# Reading a Helical Interface on an OB-Fold Domain, Edit by Edit

The target is the ChsH2 C-terminal OB-fold domain-containing protein from Thermodesulfobacteriota, and the binder is a 69-residue minibinder.

Target sequence: MAEISDKDEVLFPELFNVDKEGRVRLVAGYSKESNNWTFPKYLADPVSFSDEVEERLLSPTGELHSFTVVRRSMPEFPVPYALALVDFPEGVRVMAQVETNDPEGLKIGQRMGVTVGTVKKSKDGKDVKSYKFVPVNN

Starting binder sequence: SEDFFLYLLLAVQQVLNAAQQKGIDKEKIKEEVEEVFEIMKENSKDDPEKSELLEELKEDILKLIDAMN

This is the structural model for those sequences.
Amino acid sequence: MAEISDKDEVLFPELFNVDKEGRVRLVAGYSKESNNWTFPKYLADPVSFSDEVEERLLSPTGELHSFTVVRRSMPEFPVPYALALVDFPEGVRVMAQVETNDPEGLKIGQRMGVTVGTVKKSKDGKDVKSYKFVPVNN
Amino acid sequence: SEDFFLYLLLAVQQVLNAAQQKGIDKEKIKEEVEEVFEIMKENSKDDPEKSELLEELKEDILKLIDAMN
């Protein structure tokens, strides 16, 4: 499902990982000292103030906490789209667009995975891709 | 213009991170998001259409935050 070609412009490529099967996970910071997670990774852990922060992947799914449907935006952002807050098991809340044909049909509490998809158009009209949430069926 | 989406997403995400780390309540989060948007609107004041759209997006993000528990 997640498709990135060499021709695609990618926004925030450092914030997500795509494995060879096309599965997408967000890249977070983790401190062993405090057991604290952040997204994105900070240079130092805000809890312990340690600079021993390492990259780790967030869980592949989280829970939809809240969303809104954006119906008017700059021309480079096709509307409508859903903008969501998703809670990951690591205690990190992340905001992103949702990849869905039915933004109005999202349900608070549903499982959400991570994918790569178009988040905006460039000035040349080409897709700009980045991480997005996607509903996951149980 | 290409920087707009990048700056907005990162700024709002960092407000959310700070709220989780410090236990900042919903009303403080909303205030900080409003401050982010005021800066962006000031940088776009020569473009009234962009300023209006920023206000609409701000209201959508504030609704998103207001829906938090």

The site on the target combines strands and loops with one short helical stretch. It is largely nonpolar, with Leu11, Phe12, Phe77, Leu83, Leu85 and Met95 exposed to the binder, but charged residues such as Glu9, Arg72 and Lys120 lie among them. Two binder helices cover it. Helix 1 runs past Phe12, Met95 and Phe39, while helix 3 spans Arg72 to Met74 at one end and Ser66 to Leu85 at the other.

Structures and binding effects here are all computed, and none should be taken as a laboratory result. Each candidate is compared with the baseline, the best design so far.

## 1. Candidate E2A

The edit is E2A, near the start of helix 1. In the baseline, binder Glu2 sits close to target Glu9, and the two carry like charges.

For E2A, the model expects binding to rise. Ala2 now packs against target Met74, Glu76 and Phe77. A likely reason is that removing a negative charge eases repulsion at this acidic edge, although binder Asp3 now lies near Glu9. E2A joins the baseline.

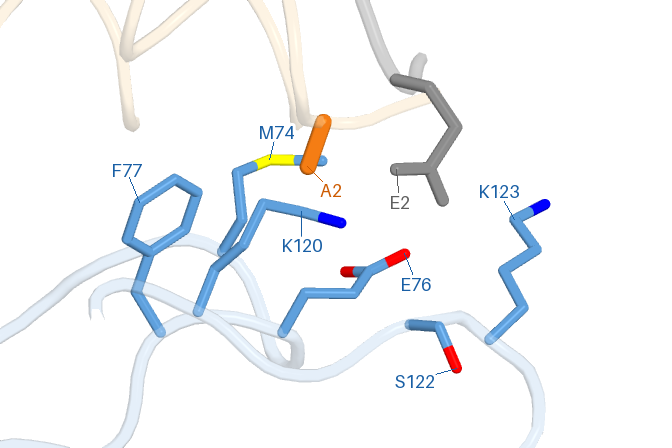
Close-up of E2A, with the old side chain in gray, the new one in orange and the target's Met74, Glu76, Phe77, Lys120, Ser122 and Lys123 in blue. These views use one predicted model apiece and draw its polar contacts as dashes; the discussion ignores those that don't recur across predictions.

## 2. Candidate L10R and L64Y

Two edits come together. On helix 1, L10R replaces a leucine packed against target Phe12 and Leu15. On helix 3, L64Y replaces a leucine that packs among Ser66, Phe67, Thr68, Leu83, Ala84, Leu85 and Met95, while its backbone hydrogen-bonds to Ser66.

Relative to the baseline, predicted binding deteriorates severely. Neither new side chain settles into a pose the model trusts. Arg brings charge to a nonpolar patch, and Tyr brings bulk to a crowded one; either could plausibly be at fault, and the pair cannot be separated. The baseline is unchanged.

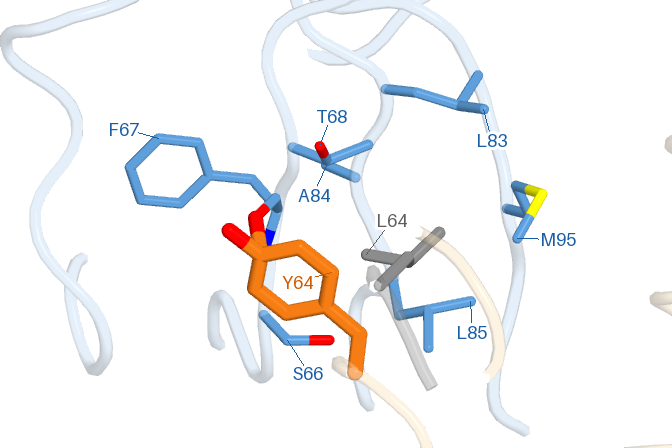
Close-up of L64Y beside the target's Ser66, Phe67, Thr68, Leu83, Ala84, Leu85 and Met95.

## 3. Candidate L6I

The edit is L6I on helix 1. Binder Leu6 packs against target Leu11, Phe12, Phe77, Val119 and Lys120.

Here is what L6I does to this binder in the model: it lowers affinity. Ile6 keeps four of those five neighbors but loses Val119. Since Leu and Ile match in size and polarity, the likely issue is shape, with the branched side chain fitting less well. Leu6 stays.

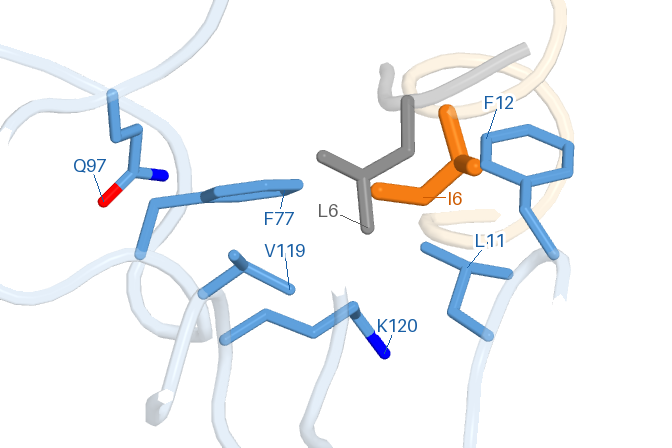
Close-up of L6I beside the target's Leu11, Phe12, Phe77, Gln97, Val119 and Lys120.

## 4. Candidate N17T and L64M

N17T sits on helix 1, where the Asn side chain hydrogen-bonds to target Tyr42 and to the backbone of Phe39. L64M returns to the crowded helix 3 position, where Leu64 has the contacts already described.

With N17T and L64M in place, predicted binding rises. Thr17 keeps the hydrogen bond to the Phe39 backbone and trades the one to Tyr42 for packing against Thr38, Phe39 and Tyr42. Met64 retains every contact Leu64 made, including the backbone hydrogen bond to Ser66. Both replacements suit their mostly nonpolar surroundings, but the gain belongs to the pair. Both edits enter the baseline.

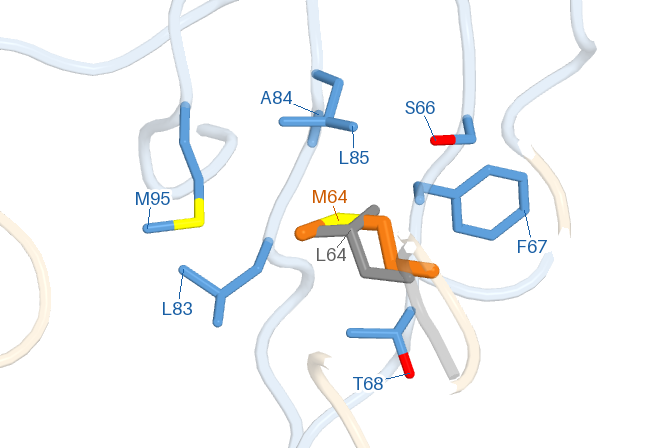
Close-up of L64M beside the target's Ser66, Phe67, Thr68, Leu83, Ala84, Leu85 and Met95.

## 5. Candidate A18I and L53I

A18I enlarges a helix 1 residue that only grazes target Tyr42. L53I alters a helix 3 leucine packed against Arg72, Ser73 and Met74.

Bearing the A18I and L53I substitutions, the binder is predicted to bind the target less strongly. Ile18 adds a light touch on Pro46, and Ile53 keeps all three of its neighbors. These contacts do not explain the loss. The baseline keeps Ala18 and Leu53.

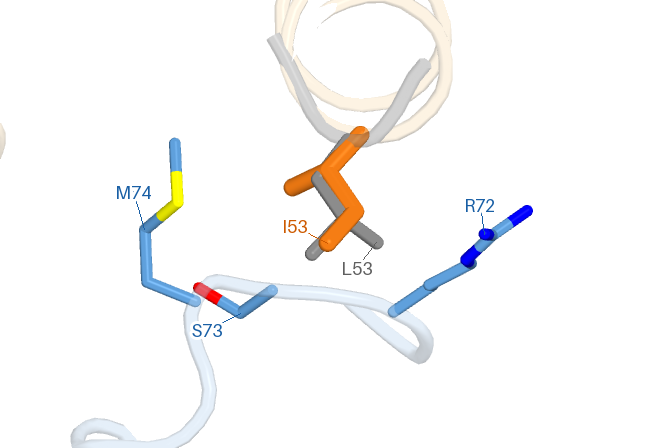
Close-up of L53I beside the target's Arg72, Ser73 and Met74.

## 6. Candidate L10Q and E56D

L10Q changes the helix 1 leucine that now packs against target Phe12. E56D shortens a helix 3 side chain that packs against Arg72 and forms a salt bridge with it.

For L10Q and E56D, the model expects binding to hold. Gln10 still packs against Phe12 and adds a hydrogen bond to Tyr131. Asp56 keeps the salt bridge but not the packing, perhaps because it is shorter. With no gain, neither edit is carried forward.

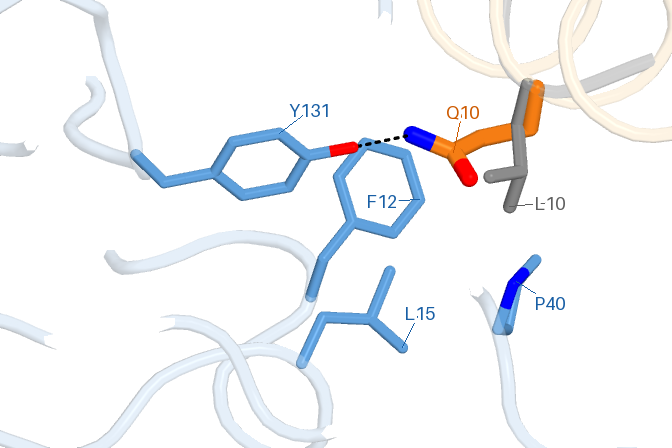
Close-up of L10Q beside the target's Phe12, Leu15, Pro40 and Tyr131.

## 7. Candidate Q21T

The edit is Q21T on helix 1. The Gln21 side chain hydrogen-bonds to target Asn36 and to the backbone of Trp37, and it packs against Pro46.

Relative to the baseline, predicted binding deteriorates. Thr21 still packs against Pro46, but both hydrogen bonds are gone. The shorter side chain probably cannot replace them. Gln21 stays.

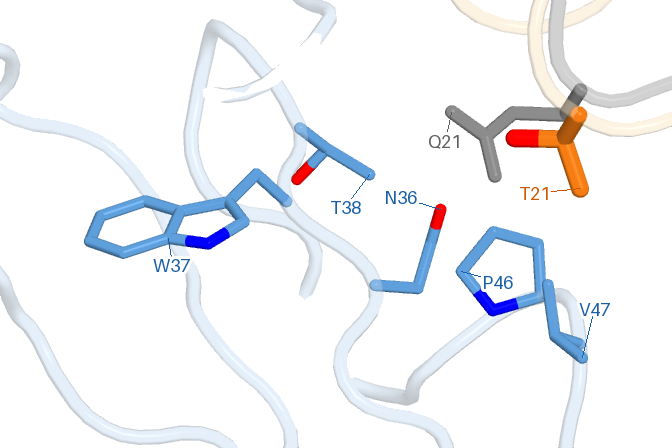
Close-up of Q21T beside the target's Asn36, Trp37, Thr38, Pro46 and Val47.

## 8. Candidate F5Y and E56D

F5Y adds a hydroxyl group to a helix 1 phenylalanine packed against target Met74 and Phe77. E56D again shortens the partner of Arg72.

Here is what the pair does to this binder in the model: it lowers affinity. Tyr5 packs against the same two residues, and Asp56 again holds the salt bridge without the packing. The added polarity beside Met74 and Phe77 may be unwelcome, though the paired edit leaves this unproven. The baseline is unchanged.

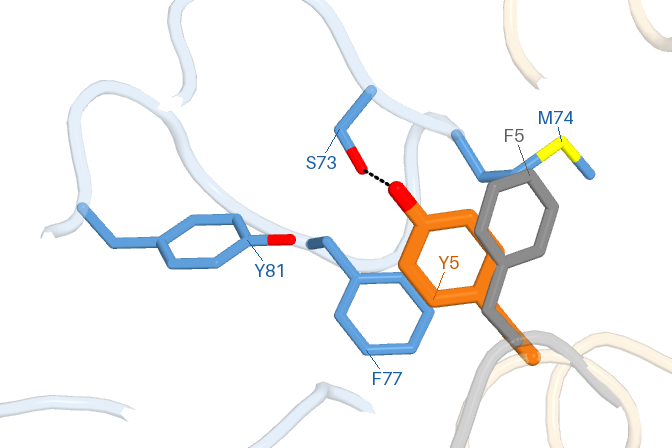
Close-up of F5Y beside the target's Ser73, Met74, Phe77 and Tyr81.

## 9. Candidate D3E and L57M

D3E lengthens a helix 1 acid that forms a salt bridge with target Lys120 while lying close to the like-charged Glu9. L57M changes a helix 3 leucine that lightly touches Val70, Tyr81 and Leu83.

With D3E and L57M in place, predicted binding falls. Glu3 packs against Lys120 without the salt bridge and remains near Glu9; Met57 loses its touch on Leu83. Elsewhere, the backbone hydrogen bond from binder Asp60 to Thr68 disappears. The contacts do not show which change matters. Neither edit is kept.

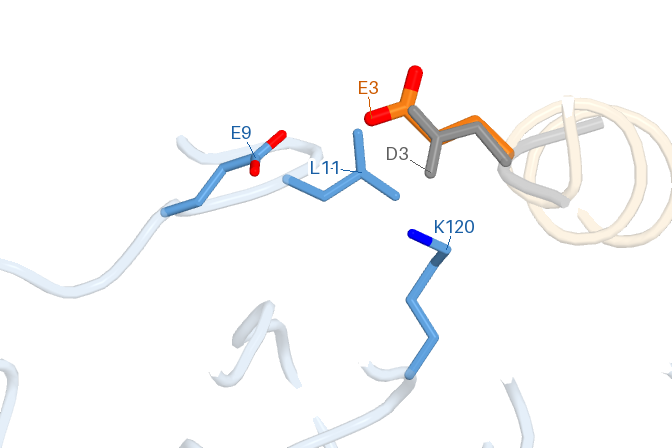
Close-up of D3E beside the target's Glu9, Leu11 and Lys120.

## 10. Candidate K50S

The edit is K50S, at the start of helix 3. In the baseline, Lys50 has no steady contact with the target.

Bearing the K50S substitution, the binder is predicted to bind the target less strongly. Ser50 actually gains packing against Met74, while binder Ala2 loses its contacts with Glu76 and Phe77. The local contacts do not account for the drop. Lys50 stays.

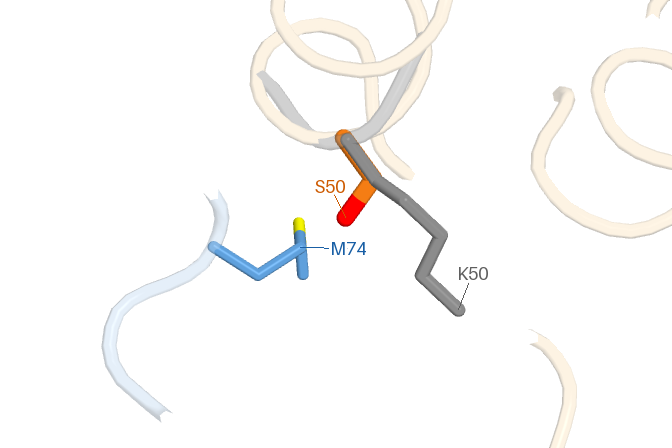
Close-up of K50S beside the target's Met74.

## 11. Candidate L10Q

L10Q appears here alone. Leu10 packs against target Phe12.

For L10Q, the model expects binding to hold. Gln10 keeps the Phe12 packing and hydrogen-bonds to Tyr131, which may offset the loss of a nonpolar side chain. The baseline retains Leu10.

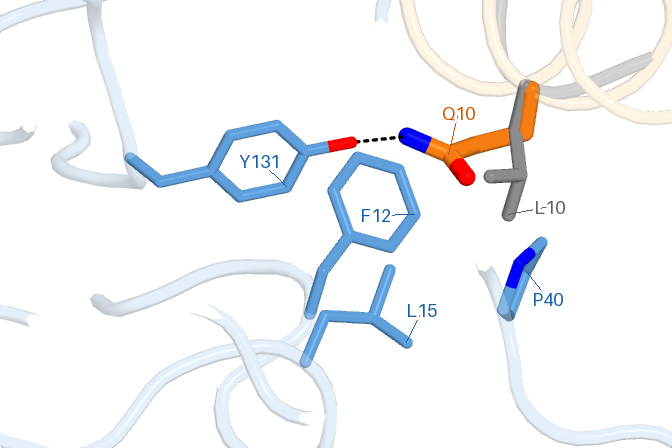
Close-up of L10Q, as a lone edit, beside the target's Phe12, Leu15, Pro40 and Tyr131.

## 12. Candidate L16V and L53K

L16V trims a helix 1 leucine that lightly touches target Leu85 and Met95. L53K puts a charged side chain where Leu53 packs against Arg72, Ser73 and Met74.

Relative to the baseline, predicted binding deteriorates severely. Val16 packs against Leu85 and Arg93, whereas Lys53 keeps Ser73 and Met74 but loses Arg72. Two positive charges near each other probably repel, though the share owed to each edit is unknown. The baseline is unchanged.

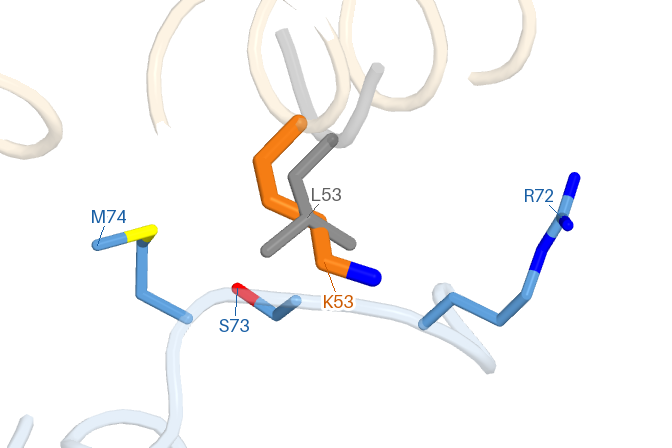
Close-up of L53K beside the target's Arg72, Ser73 and Met74.

## 13. Candidate Y7V

The edit is Y7V on helix 1. Binder Tyr7 packs against target Phe12.

Here is what Y7V does to this binder in the model: it lowers affinity. Val7 makes no steady contact with the target. The smaller, non-aromatic side chain likely gives up useful packing against Phe12. Tyr7 stays.

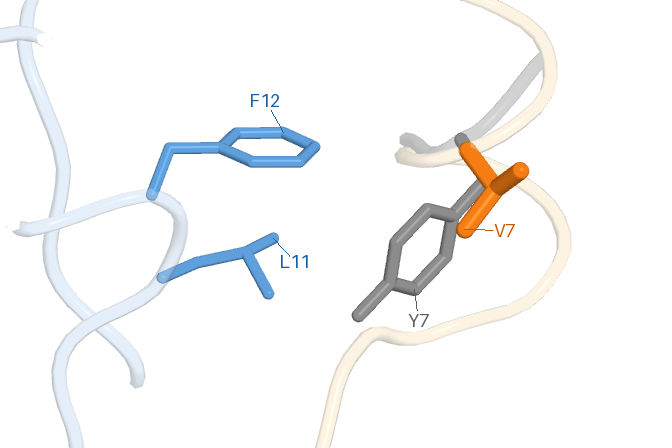
Close-up of Y7V beside the target's Leu11 and Phe12.

## 14. Candidate L9Y and Q20M

Both edits are on helix 1. L9Y replaces a leucine packed against target Leu83 and Met95. Q20M replaces a glutamine whose side chain hydrogen-bonds to the backbone of Gly91 and Arg93.

With L9Y and Q20M in place, predicted binding falls. Tyr9 packs against Phe12 and Met95 but leaves Leu83, and Met20 packs against Arg93 without the hydrogen bonds. Tyr may be too large or too polar for Leu9's place, but the edits are not separated. Neither is kept.

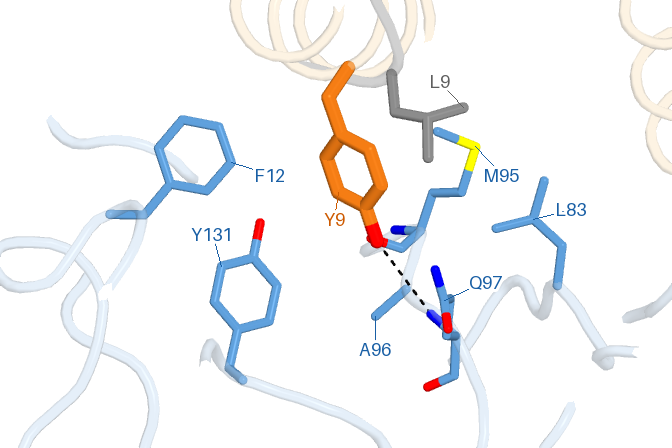
Close-up of L9Y beside the target's Phe12, Leu83, Met95, Ala96, Gln97 and Tyr131.

## 15. Candidate L6F and A67N

L6F enlarges the helix 1 leucine that packs against target Leu11, Phe12, Phe77, Val119 and Lys120. A67N changes a helix 3 residue that grazes Ser66.

Bearing the L6F and A67N substitutions, the binder is predicted to bind the target less strongly. Phe6 keeps Leu11, Phe77 and Lys120 but loses Phe12 and Val119; Asn67 still only grazes Ser66. The larger ring may fit poorly here, a tentative reading given the second edit. Leu6 and Ala67 stay.

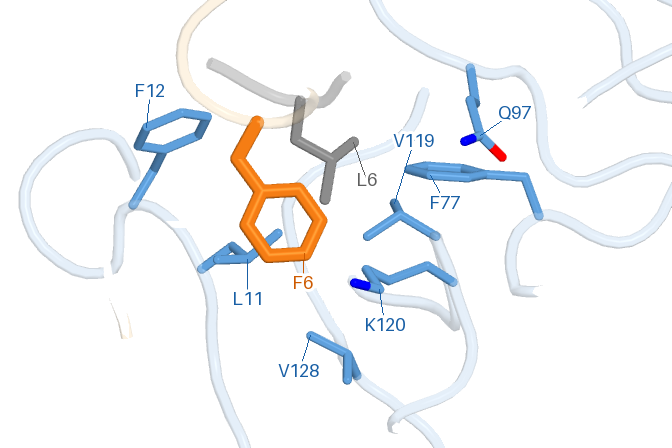
Close-up of L6F beside the target's Leu11, Phe12, Phe77, Gln97, Val119, Lys120 and Val128.

## 16. Candidate M64N and N69Q

M64N places a polar side chain where helix 3 Met64 packs among Ser66, Phe67, Thr68, Leu83, Ala84, Leu85 and Met95. N69Q alters the last binder residue, whose backbone hydrogen-bonds to target His65.

For M64N and N69Q, the model expects binding to fall sharply. Asn64 gains side-chain hydrogen bonds to Ser66, Thr68 and the backbone of Phe67 and Leu83, but it no longer packs against Thr68, Leu83, Ala84 or Met95. Gln69 merely grazes His65. Lost nonpolar packing at position 64 is a plausible cause, though the edits share the result. The baseline is unchanged.

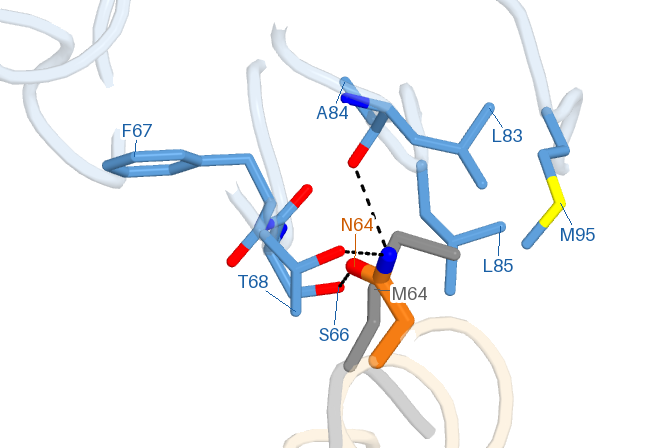
Close-up of M64N beside the target's Ser66, Phe67, Thr68, Leu83, Ala84, Leu85 and Met95.

## 17. Candidate D3R and Q20S

D3R reverses the charge of the helix 1 residue bridged to target Lys120 and close to Glu9. Q20S shortens the glutamine that hydrogen-bonds to the backbone of Gly91 and Arg93.

Relative to the baseline, predicted binding persists essentially unchanged. Arg3 forms a salt bridge with Glu9 and packs against Leu11, while Ser20 only grazes Gly91. Position 3 has an opposite charge within reach either way, which may explain the tolerance. Neither edit is carried forward.

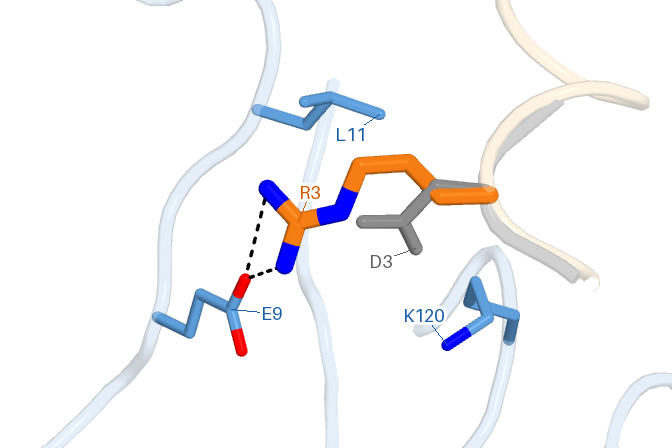
Close-up of D3R beside the target's Glu9, Leu11 and Lys120.

## 18. Candidate D3N

The edit is D3N. Asp3 bridges to target Lys120 and sits near Glu9.

Here is what D3N does to this binder in the model: it leaves affinity about the same. Asn3 hydrogen-bonds to Lys120 and packs against it. Losing the salt bridge may be balanced by losing the like charge near Glu9. Asp3 stays in the baseline.

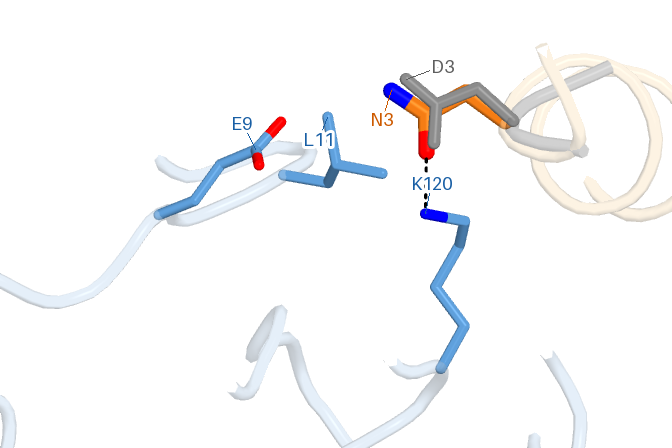
Close-up of D3N beside the target's Glu9, Leu11 and Lys120.

## The final design

The best design carries E2A, N17T and L64M, and its predicted binding is far stronger than that of the starting binder.

Final binder sequence: SADFFLYLLLAVQQVLTAAQQKGIDKEKIKEEVEEVFEIMKENSKDDPEKSELLEELKEDILKMIDAMN

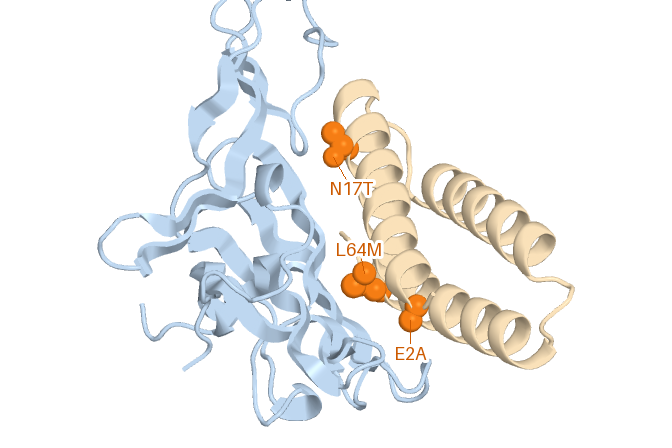
The whole final complex, with the target in pale blue, the binder in pale orange and the side chains that differ from the start as orange spheres.

## What this target wants from a binder

The predictions favor a nonpolar core on helix 1. Leu6 fits better than Ile, and Phe did no better in a paired test. Tyr7 earns its place against Phe12, and Phe5 and Leu9 look worth keeping, though their replacements were tested only in pairs. Position 10 accepts Leu or Gln; Arg there belonged to a pair that failed badly in the model.

On helix 3, position 64 calls for a flexible nonpolar side chain. Leu and Met both serve, while the pairs containing Tyr or Asn fared far worse. Leu53 is best left alone, and Lys near target Arg72 is a risk. An acid at position 56 can keep its salt bridge with Arg72 as either Glu or Asp.

Polar contacts matter at the rim. Gln21 should keep its reach to Asn36 and Trp37, and Thr17 works well in the company of Met64. Position 3 is forgiving, and position 20 may be. At position 2, small and neutral Ala is favored over an acid near Glu9. Lys50 also merits keeping, even though its contacts do not say why.

The main things to avoid are charge or excess polarity in the nonpolar core, bulk where packing is already close, and side chains too short to keep their hydrogen bonds.